How does a binder grip a surface where acidic and basic side chains lie among exposed aromatic and aliphatic ones? That is the problem this SH3 domain-containing protein from Hyphomicrobiales poses for a nanobody. All structures and outcomes here are computed, and none has been tested experimentally.

Target: MRRSVAVLFGLGLGLAATGPARAGCDVRAWSKDRDPAGLNVRAAPGTGAAVVARLPPPRREGEETIAVEVHVVGSRDGWLEIDRAEFSGYDLPAKTVFGGRGWVSGRLIDVSVQDERVRAKPTTAAEVLDAPRERPLGGREILRLDRVLACEGRWFEIEGRFTDDAGAEARATRGWVTGLCGNQVTTCP

Starting nanobody: EVQLVESGGGLVQAGGSLRLSCAASGFTYKIIIMTWYRQAPGKEREWVAAISRSLSPKYADSVKGRFTISRDNSKNTVYLQMNSLKPEDTAVYYCNVLVQHEDLDKYHYWGQGTQVTVSS

Predicted complex (target, then binder):
Amino acid sequence: MRRSVAVLFGLGLGLAATGPARAGCDVRAWSKDRDPAGLNVRAAPGTGAAVVARLPPPRREGEETIAVEVHVVGSRDGWLEIDRAEFSGYDLPAKTVFGGRGWVSGRLIDVSVQDERVRAKPTTAAEVLDAPRERPLGGREILRLDRVLACEGRWFEIEGRFTDDAGAEARATRGWVTGLCGNQVTTCP
Amino acid sequence: EVQLVESGGGLVQAGGSLRLSCAASGFTYKIIIMTWYRQAPGKEREWVAAISRSLSPKYADSVKGRFTISRDNSKNTVYLQMNSLKPEDTAVYYCNVLVQHEDLDKYHYWGQGTQVTVSS
């Protein structure tokens, strides 16, 4: 006979030691997640981390489709830490939809890049690795972001493509960019 | 190819008027917002006025009541009527358009700028 009980505290013990935190940042950006269930906000970097909130999916406002705008304060392993999210449009006052803290995938974040010089380090003194070229048939290349890898201060480290206006003739690029504007449908300062 | 062509800058005495134009051509996507910015020597670029495709205008406080933005959607052209000009309005004025390529893919395009100089 029978059962003594050690009640195991299933302390979920993994205080998983995450790698060292990167330096903080202060960047506004927006979600490019088109999932109608919304953008997951997670407790830690990684798709295995618990979902702590879902940001609303994009919605049409007049002639525009507006996604949630986020305030990015940190990064780790291609994930971005946010502390606030809002809906805001040209004639739509800002409405807060998330006021906690959590992590979103850098694959699902976009921003307007006012200085398209791609640099080796997050400083204006760093070597310019890449920049828009003038096209032979007129116009200038446009930088399109595929991923935000990291942030520091007012800089994003990105993977992206320089394309023509129609998105064709892509050439890959990677590095640090600044002049970041998170106003998807209004003016940039 | 896409182009933004600015015109109407020049030298004017304080209290005078100028009308800026910016014609956008070659865009295959809708131009959602048209905006005027300005930059004086040694200063950061500042927003002046914006107008939506539905003709809803917005103004910086420093120009309200003196400047009027308007837009002709059939010509993809934005105008800035600048009245009661002050020496502080001296700057290079830039046209900017926001274009929506896909639902969430939005890009700004910039003109080359036109000089406005207001003498006292």
């Amino acid at each position: 006979m029978r059962r003594s009980v050690a009640v195991l505290f299933g302390l979920g013990l993994g205080l998983a030691a995450t790698g060292p935190a990167r330096a903080g940042c202060d960047v506004r950006a927006w979600s490019k997640d088109r999932d109608p269930a919304g953008l997951n906000v997670r407790a830690a970097p990684g798709t295995g981390a618990a979902v702590v909130a879902r940001l609303p999916p994009p919605r049409r406002e007049g002639e525009e489709t507006i996604a949630v705008e986020v305030h990015v304060v940190g990064s780790r392993d291609g994930w971005l830490e946010i502390d606030r999210a809002e809906f805001s449009g040209y004639d739509l006052p800002a409405k807060t939809v998330f006021g906690g803290r959590g992590w979103v995938s850098g694959r699902l974040i976009d921003v307007s890049v006012q200085d398209e010089r791609v640099r080796a380090k997050p400083t204006t003194a760093a070597e310019v690795l890449d920049a828009p070229r003038e096209r032979p048939l007129g116009g200038r290349e446009i930088l399109r972001l595929d991923r935000v890898l990291a942030c520091e201060g007012r800089w994003f480290e990105i993977e992206g493509r320089f394309t023509d206006d129609a998105g064709a003739e892509a050439r890959a690029t990677r590095g640090w960019v600044t002049g970041l504007c998170g106003n998807q449908v209004t003016t940039c300062p | 190819e896409v182009q933004l062509v600015e015109s109407g800058g020049g030298l004017v005495q304080a209290g005078g008027s100028l009308r800026l134009s910016c014609a956008a051509s070659g865009f295959t996507y809708k131009i959602i917002i048209m905006t005027w910015y300005r930059q004086a020597p040694g200063k950061e670029r500042e927003w002046v006025a914006a107008i939506s495709r539905s003709l809803s205008p917005k103004y910086a406080d420093s120009v309200k009541g003196r400047f009027t933005i308007s837009r002709d959607n059939s010509k993809n052209t934005v105008y800035l009527q600048m009245n009661s000009l002050k020496p502080e309005d001296t700057a290079v004025y830039y046209c900017n358009v926001l274009v929506q390529h896909e639902d969430l893919d939005k890009y700004h395009y910039w003109g080359q700028g036109t000089q406005v100089t207001v003498s006292s």

Numbering is sequential along each chain, with no antibody scheme, and residues are the binder's unless assigned to the target. Each design edits the incumbent, the best so far, initially the starting nanobody.

What do S52R in CDR2 and D103L in CDR3 do? The design is a poorer predicted binder. Ser52 packs against target Tyr90 and hydrogen-bonds to it through the backbone. Arginine keeps the packing and pairs with target Glu64 and Asp91, but that bond disappears, as does Ser56's to target Asp91. Residue 103 touches target Thr65 either way.

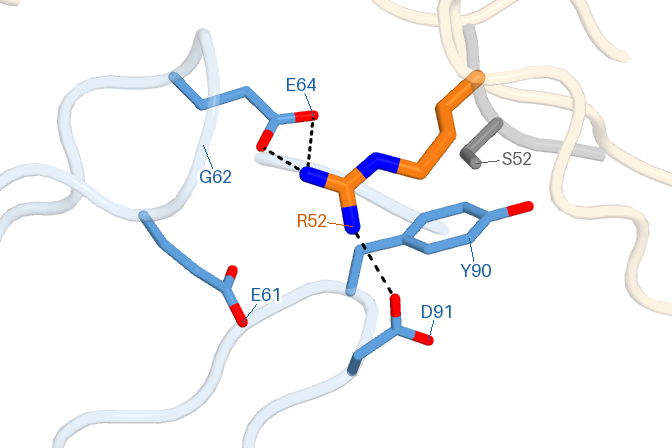
S52R near target Glu64, Tyr90 and Asp91, with the old side chain gray, the new orange and target residues blue. These views use one predicted model apiece and draw its polar contacts as dashes; the discussion ignores those that don't recur across predictions.

How does CDR1 take Y29I and I33P? They are predicted to be strongly deleterious, and the pose changes. Residue 29 loses its faint contact with target Asp165, while residue 33 leaves target Tyr90 for target Val185. Proline, lacking an amide hydrogen, may disturb the backbone.

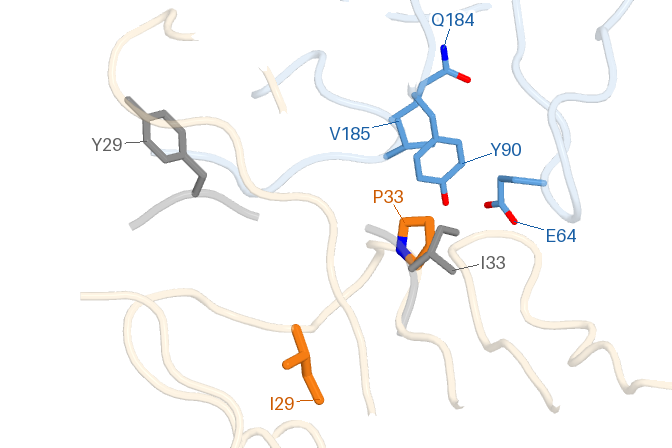
I33P and Y29I with target Tyr90 and Val185, the old binder superposed on the new pose.

What about K30N in CDR1 with S52T? This is a poorer predicted binder. Lys30 grazes target Glu63, whereas asparagine has no steady partner. Thr52 still rests on target Tyr90 but, like arginine, loses the backbone hydrogen bond, which may be easier to form with little serine.

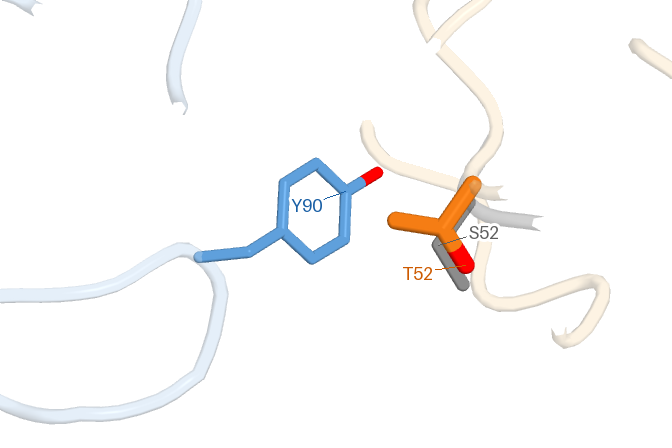
S52T beside target Tyr90.

How do the CDR2 edits R53S and K58H fare? The pair is predicted to be deleterious. Serine still touches target Glu63 but cannot replace Arg53's salt bridge. Histidine packs against target Tyr90 without Lys58's hydrogen bond to its backbone. Both long, basic side chains seem to offer more than packing.

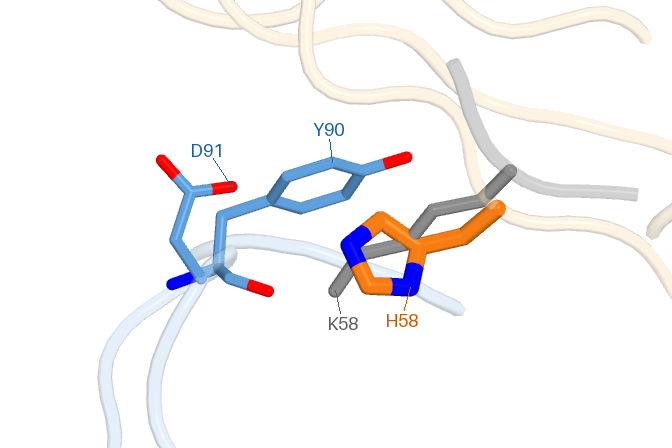
K58H near target Tyr90 and Asp91.

What follows from P57W in CDR2 and H101K in CDR3? The design is a far poorer predicted binder, with no reliable pose. Pro57 only brushes target Tyr90, while His101 hydrogen-bonds to target Arg144 and Asp165. Lysine might be repelled by that arginine, or tryptophan might reshape CDR2.

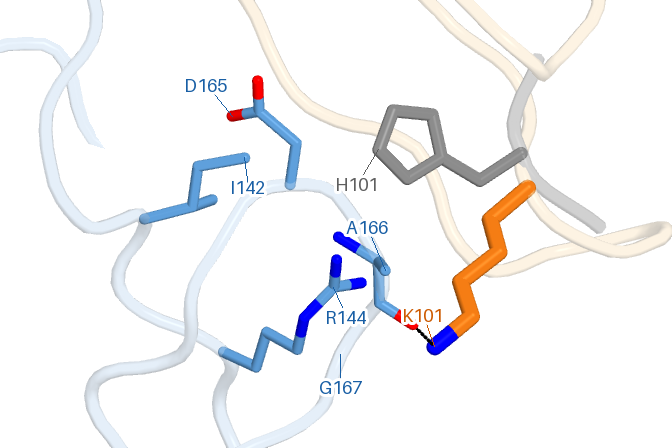
H101K with target Arg144 and Asp165.

And Q100D with K106R, both in CDR3? The result is a better predicted binder and becomes the incumbent. Arg106 keeps lysine's hydrogen bond to the backbone of target Thr65, trading contact with target Val185 for packing on target Trp30 and a bond to target Gln184. Its broad guanidinium suits both roles. Gln100 makes only glancing contacts, and Asp100 sits near the like charge of target Glu64, yet Lys30 and Arg53 gain salt bridges to that glutamate.

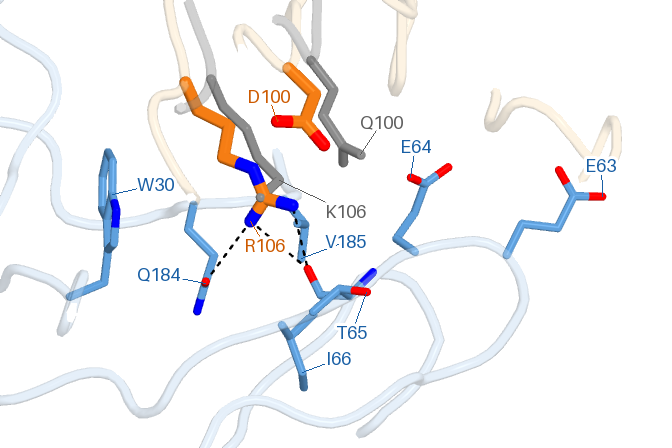
K106R and Q100D among target Trp30, Glu64, Thr65 and Gln184.

What happens with L98N in CDR3 and the reversion D100Q? They are predicted to be strongly deleterious. Leu98 packs against target Val185, whereas polar asparagine merely grazes target Gln184. Gln100 removes the like-charge pairing and bonds to the backbone of target Thr65, but Lys30 and Arg53 lose their bridges to target Glu64.

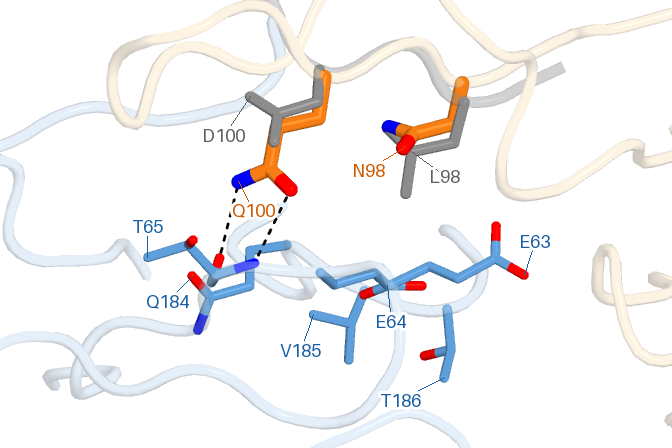
L98N and D100Q with target Glu64, Thr65, Gln184 and Val185.

Suppose D100Q comes with I32T in CDR1? This design is a much poorer predicted binder. Threonine, like isoleucine, lies against target Glu64, though with less nonpolar surface. Gln100 again bonds to the backbone of target Thr65, and the same two salt bridges vanish.

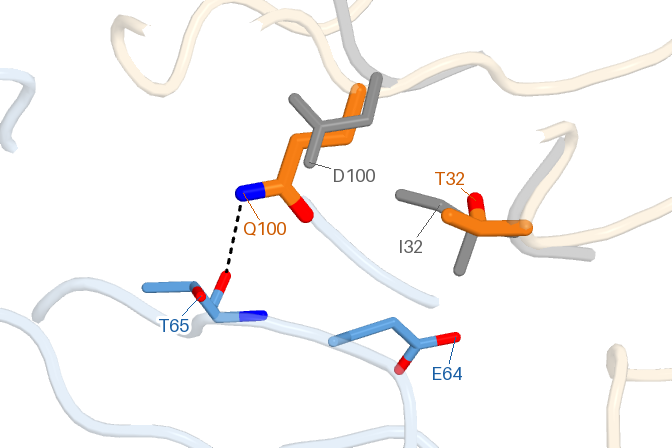
D100Q and I32T beside target Glu64 and Thr65.

How does I32T fare with D103F? The combination is predicted to be deleterious. Thr32 no longer holds target Glu64. In the incumbent, Asp103 forms a salt bridge with target Arg34. Phenylalanine spreads over target Asp33, Arg34 and Pro58, but cannot complement the charge.

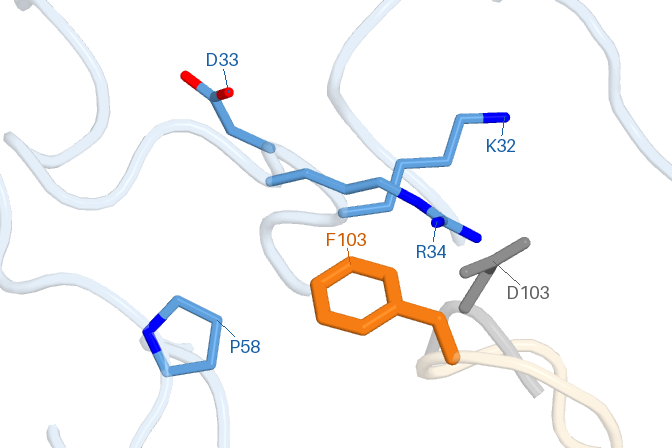
D103F near target Asp33, Arg34 and Pro58.

What if D100Q accompanies T28I in CDR1? The design is a poorer predicted binder. Thr28 has no steady partner, and isoleucine only skims target Ala166. Gln100 grazes target Glu64 and Thr65, and Lys30's bridge goes again. With three partners, D100Q has now accompanied a decline, suggesting that Asp100 helps indirectly, though no design isolates it.

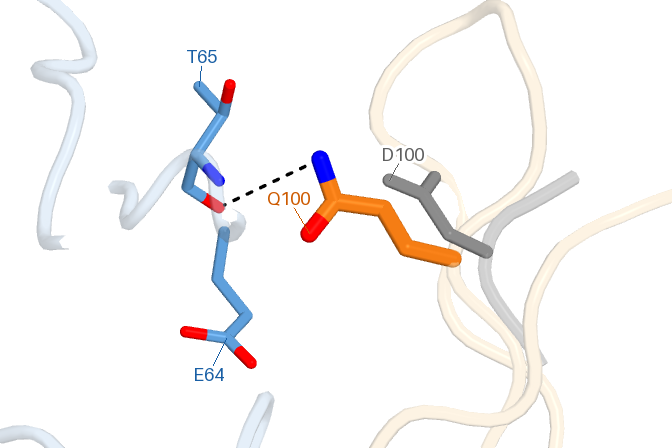
D100Q beside target Glu64 and Thr65.

What comes of I32Y with Y109R in CDR3? Together they are predicted to be deleterious. Tyr32 keeps target Glu64 and reaches target Val185. Arg109 retains packing on target Ile142, swaps tyrosine's hydrogen bond to target Asp165 for a salt bridge, and bonds to the backbone of target Arg140. These gains may not repay losing the Lys30 and Arg53 bridges to target Glu64.

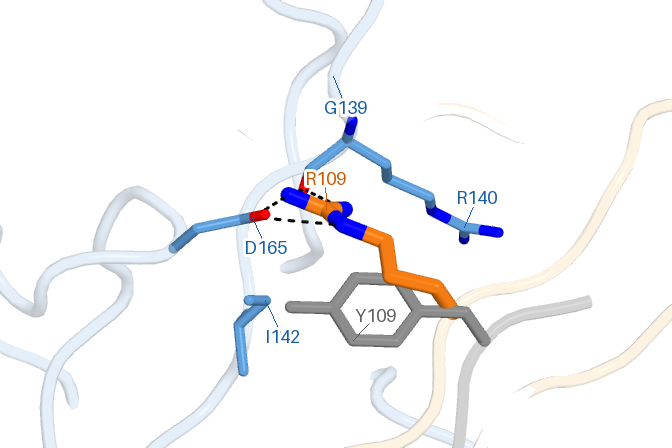
Y109R with target Arg140, Ile142 and Asp165.

How do I33V in CDR1 and H108N in CDR3 compare? They are predicted to be beneficial, and both pass into the new incumbent. Valine keeps isoleucine's contact with target Tyr90 and adds target Thr186. His108 simply packs against target Cys188, while asparagine also bonds to its backbone and touches target Thr187. Thr35 and framework Tyr37 gain hydrogen bonds to that threonine, although Tyr37 releases target Cys188. Smaller side chains may let the target's tail settle closer.

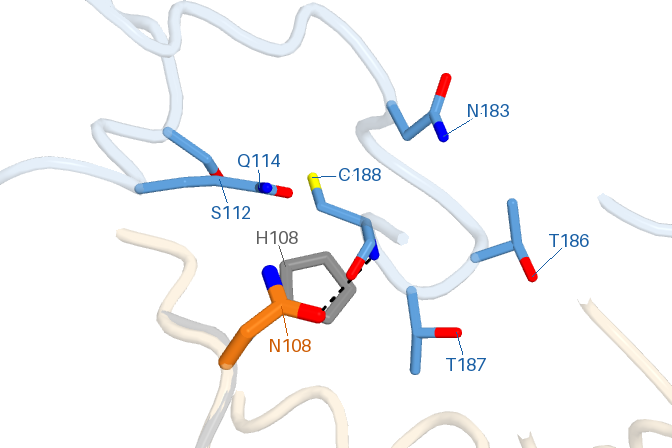
H108N near target Thr186, Thr187 and Cys188.

What is the effect of V33I with L98N? The design is a far poorer predicted binder, without a dependable pose. In the incumbent, Val33 touches target Tyr90 and Thr186, and Leu98 covers target Val185 and Thr186. Both designs with Asn98 fall sharply, consistent with a need for nonpolar packing there.

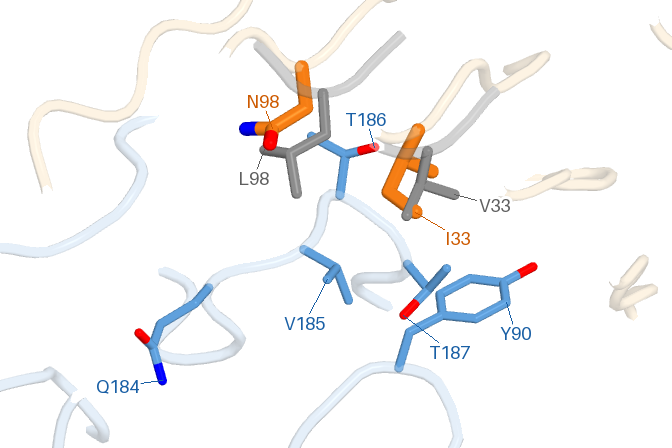
V33I and L98N with target Tyr90, Val185 and Thr186.

And V33I with S52I? This pair is predicted to be strongly deleterious, and no trustworthy pose emerges. Val33 and Ser52 both rest against target Tyr90, so enlarging both could crowd its ring. Earlier incumbents accommodate Ile33, which casts some suspicion on Ile52.

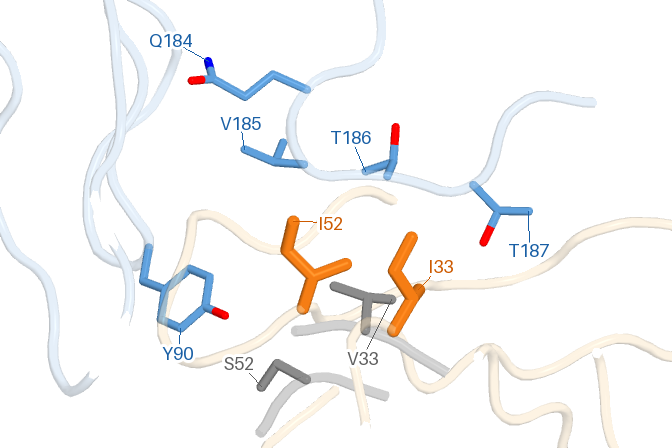
V33I and S52I near target Tyr90 and Thr186.

Where do Y29K and the CDR3 edit D105S lead? They give a poorer predicted binder. Tyr29 now bonds to the backbone of target Ala166, while lysine finds no steady partner. Serine relieves Asp105's like-charge approach to target Asp110 but forfeits its salt bridge with target Arg144, perhaps the greater cost.

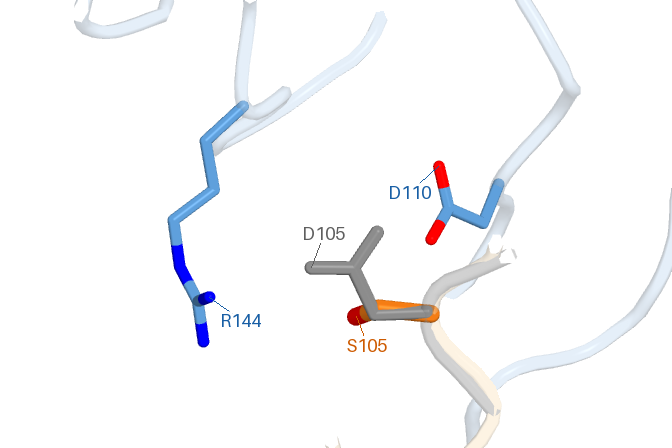
D105S with target Asp110 and Arg144.

What do I51T and S54R bring to CDR2? The design is a much poorer predicted binder. Residue 51 loses its faint contact with target Tyr90. Ser54 scarcely meets target Glu63, whereas arginine engages target Glu64, Tyr90 and the backbone of target Glu61. However, Val33 and Ser52 come off that tyrosine, so the new contacts may displace more useful ones.

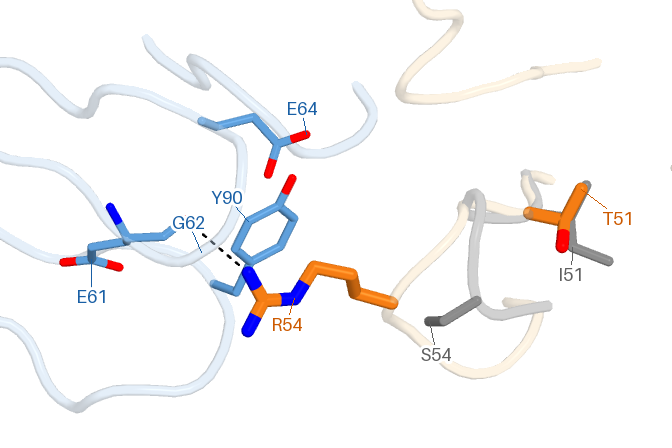
S54R and I51T with target Glu61, Glu64 and Tyr90, the old binder superposed on the new pose.

How do the reversions R106K and N108H fare? They are predicted to be strongly deleterious. Lysine keeps the backbone bond to target Thr65 but loses target Trp30 and the hydrogen bond to target Gln184. Histidine touches target Cys188 without bonding to it. This supports Arg106 and Asn108 jointly, without separating their contributions.

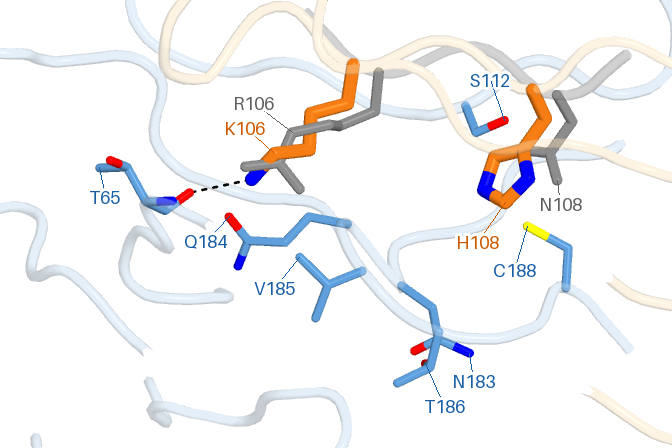
R106K and N108H with target Thr65, Gln184 and Cys188.

The best design overall carries I33V, Q100D, K106R and H108N. It is a far better predicted binder than the start, with a confidently modelled interface.

Final nanobody: EVQLVESGGGLVQAGGSLRLSCAASGFTYKIIVMTWYRQAPGKEREWVAAISRSLSPKYADSVKGRFTISRDNSKNTVYLQMNSLKPEDTAVYYCNVLVDHEDLDRYNYWGQGTQVTVSS

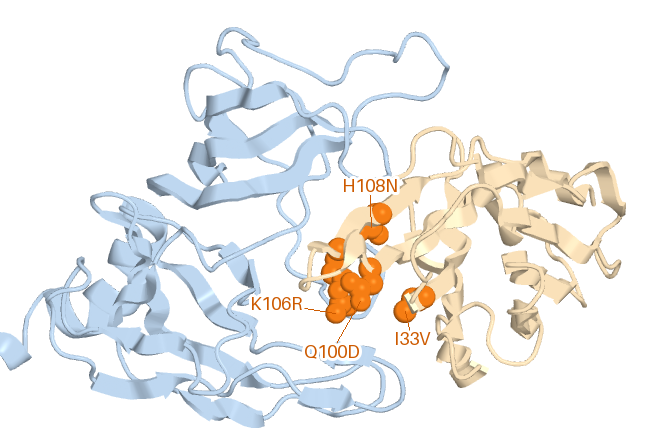
The final complex, with the target pale blue, the binder pale orange and side chains that differ from the start as orange spheres.

What does this target want? Since every design combines edits, preferences at single positions remain inferences. Along the target's tail, from Gln184 to Pro189, the predictions favor nonpolar Val33 and Leu98 beside hydrogen-bonding Thr35, Tyr37 and Asn108, with Arg106 reaching across to target Trp30. Around target Tyr90 they favor small side chains at 33 and 52, plus the long donor Lys58.

Among the charges, the predictions favor basic Lys30 and Arg53 at the target's Glu63 and Glu64 patch, with Ile32 packed alongside and, unexpectedly, Asp100 nearby. Acidic Asp103 and Asp105 answer target Arg34 and Arg144, while His101 and Tyr109 supply hydrogen bonds to target Arg144 and Asp165, respectively. The predictions discourage bulk at 52, proline at 33, asparagine at 98, and new salt bridges or packing gained at the expense of established contacts.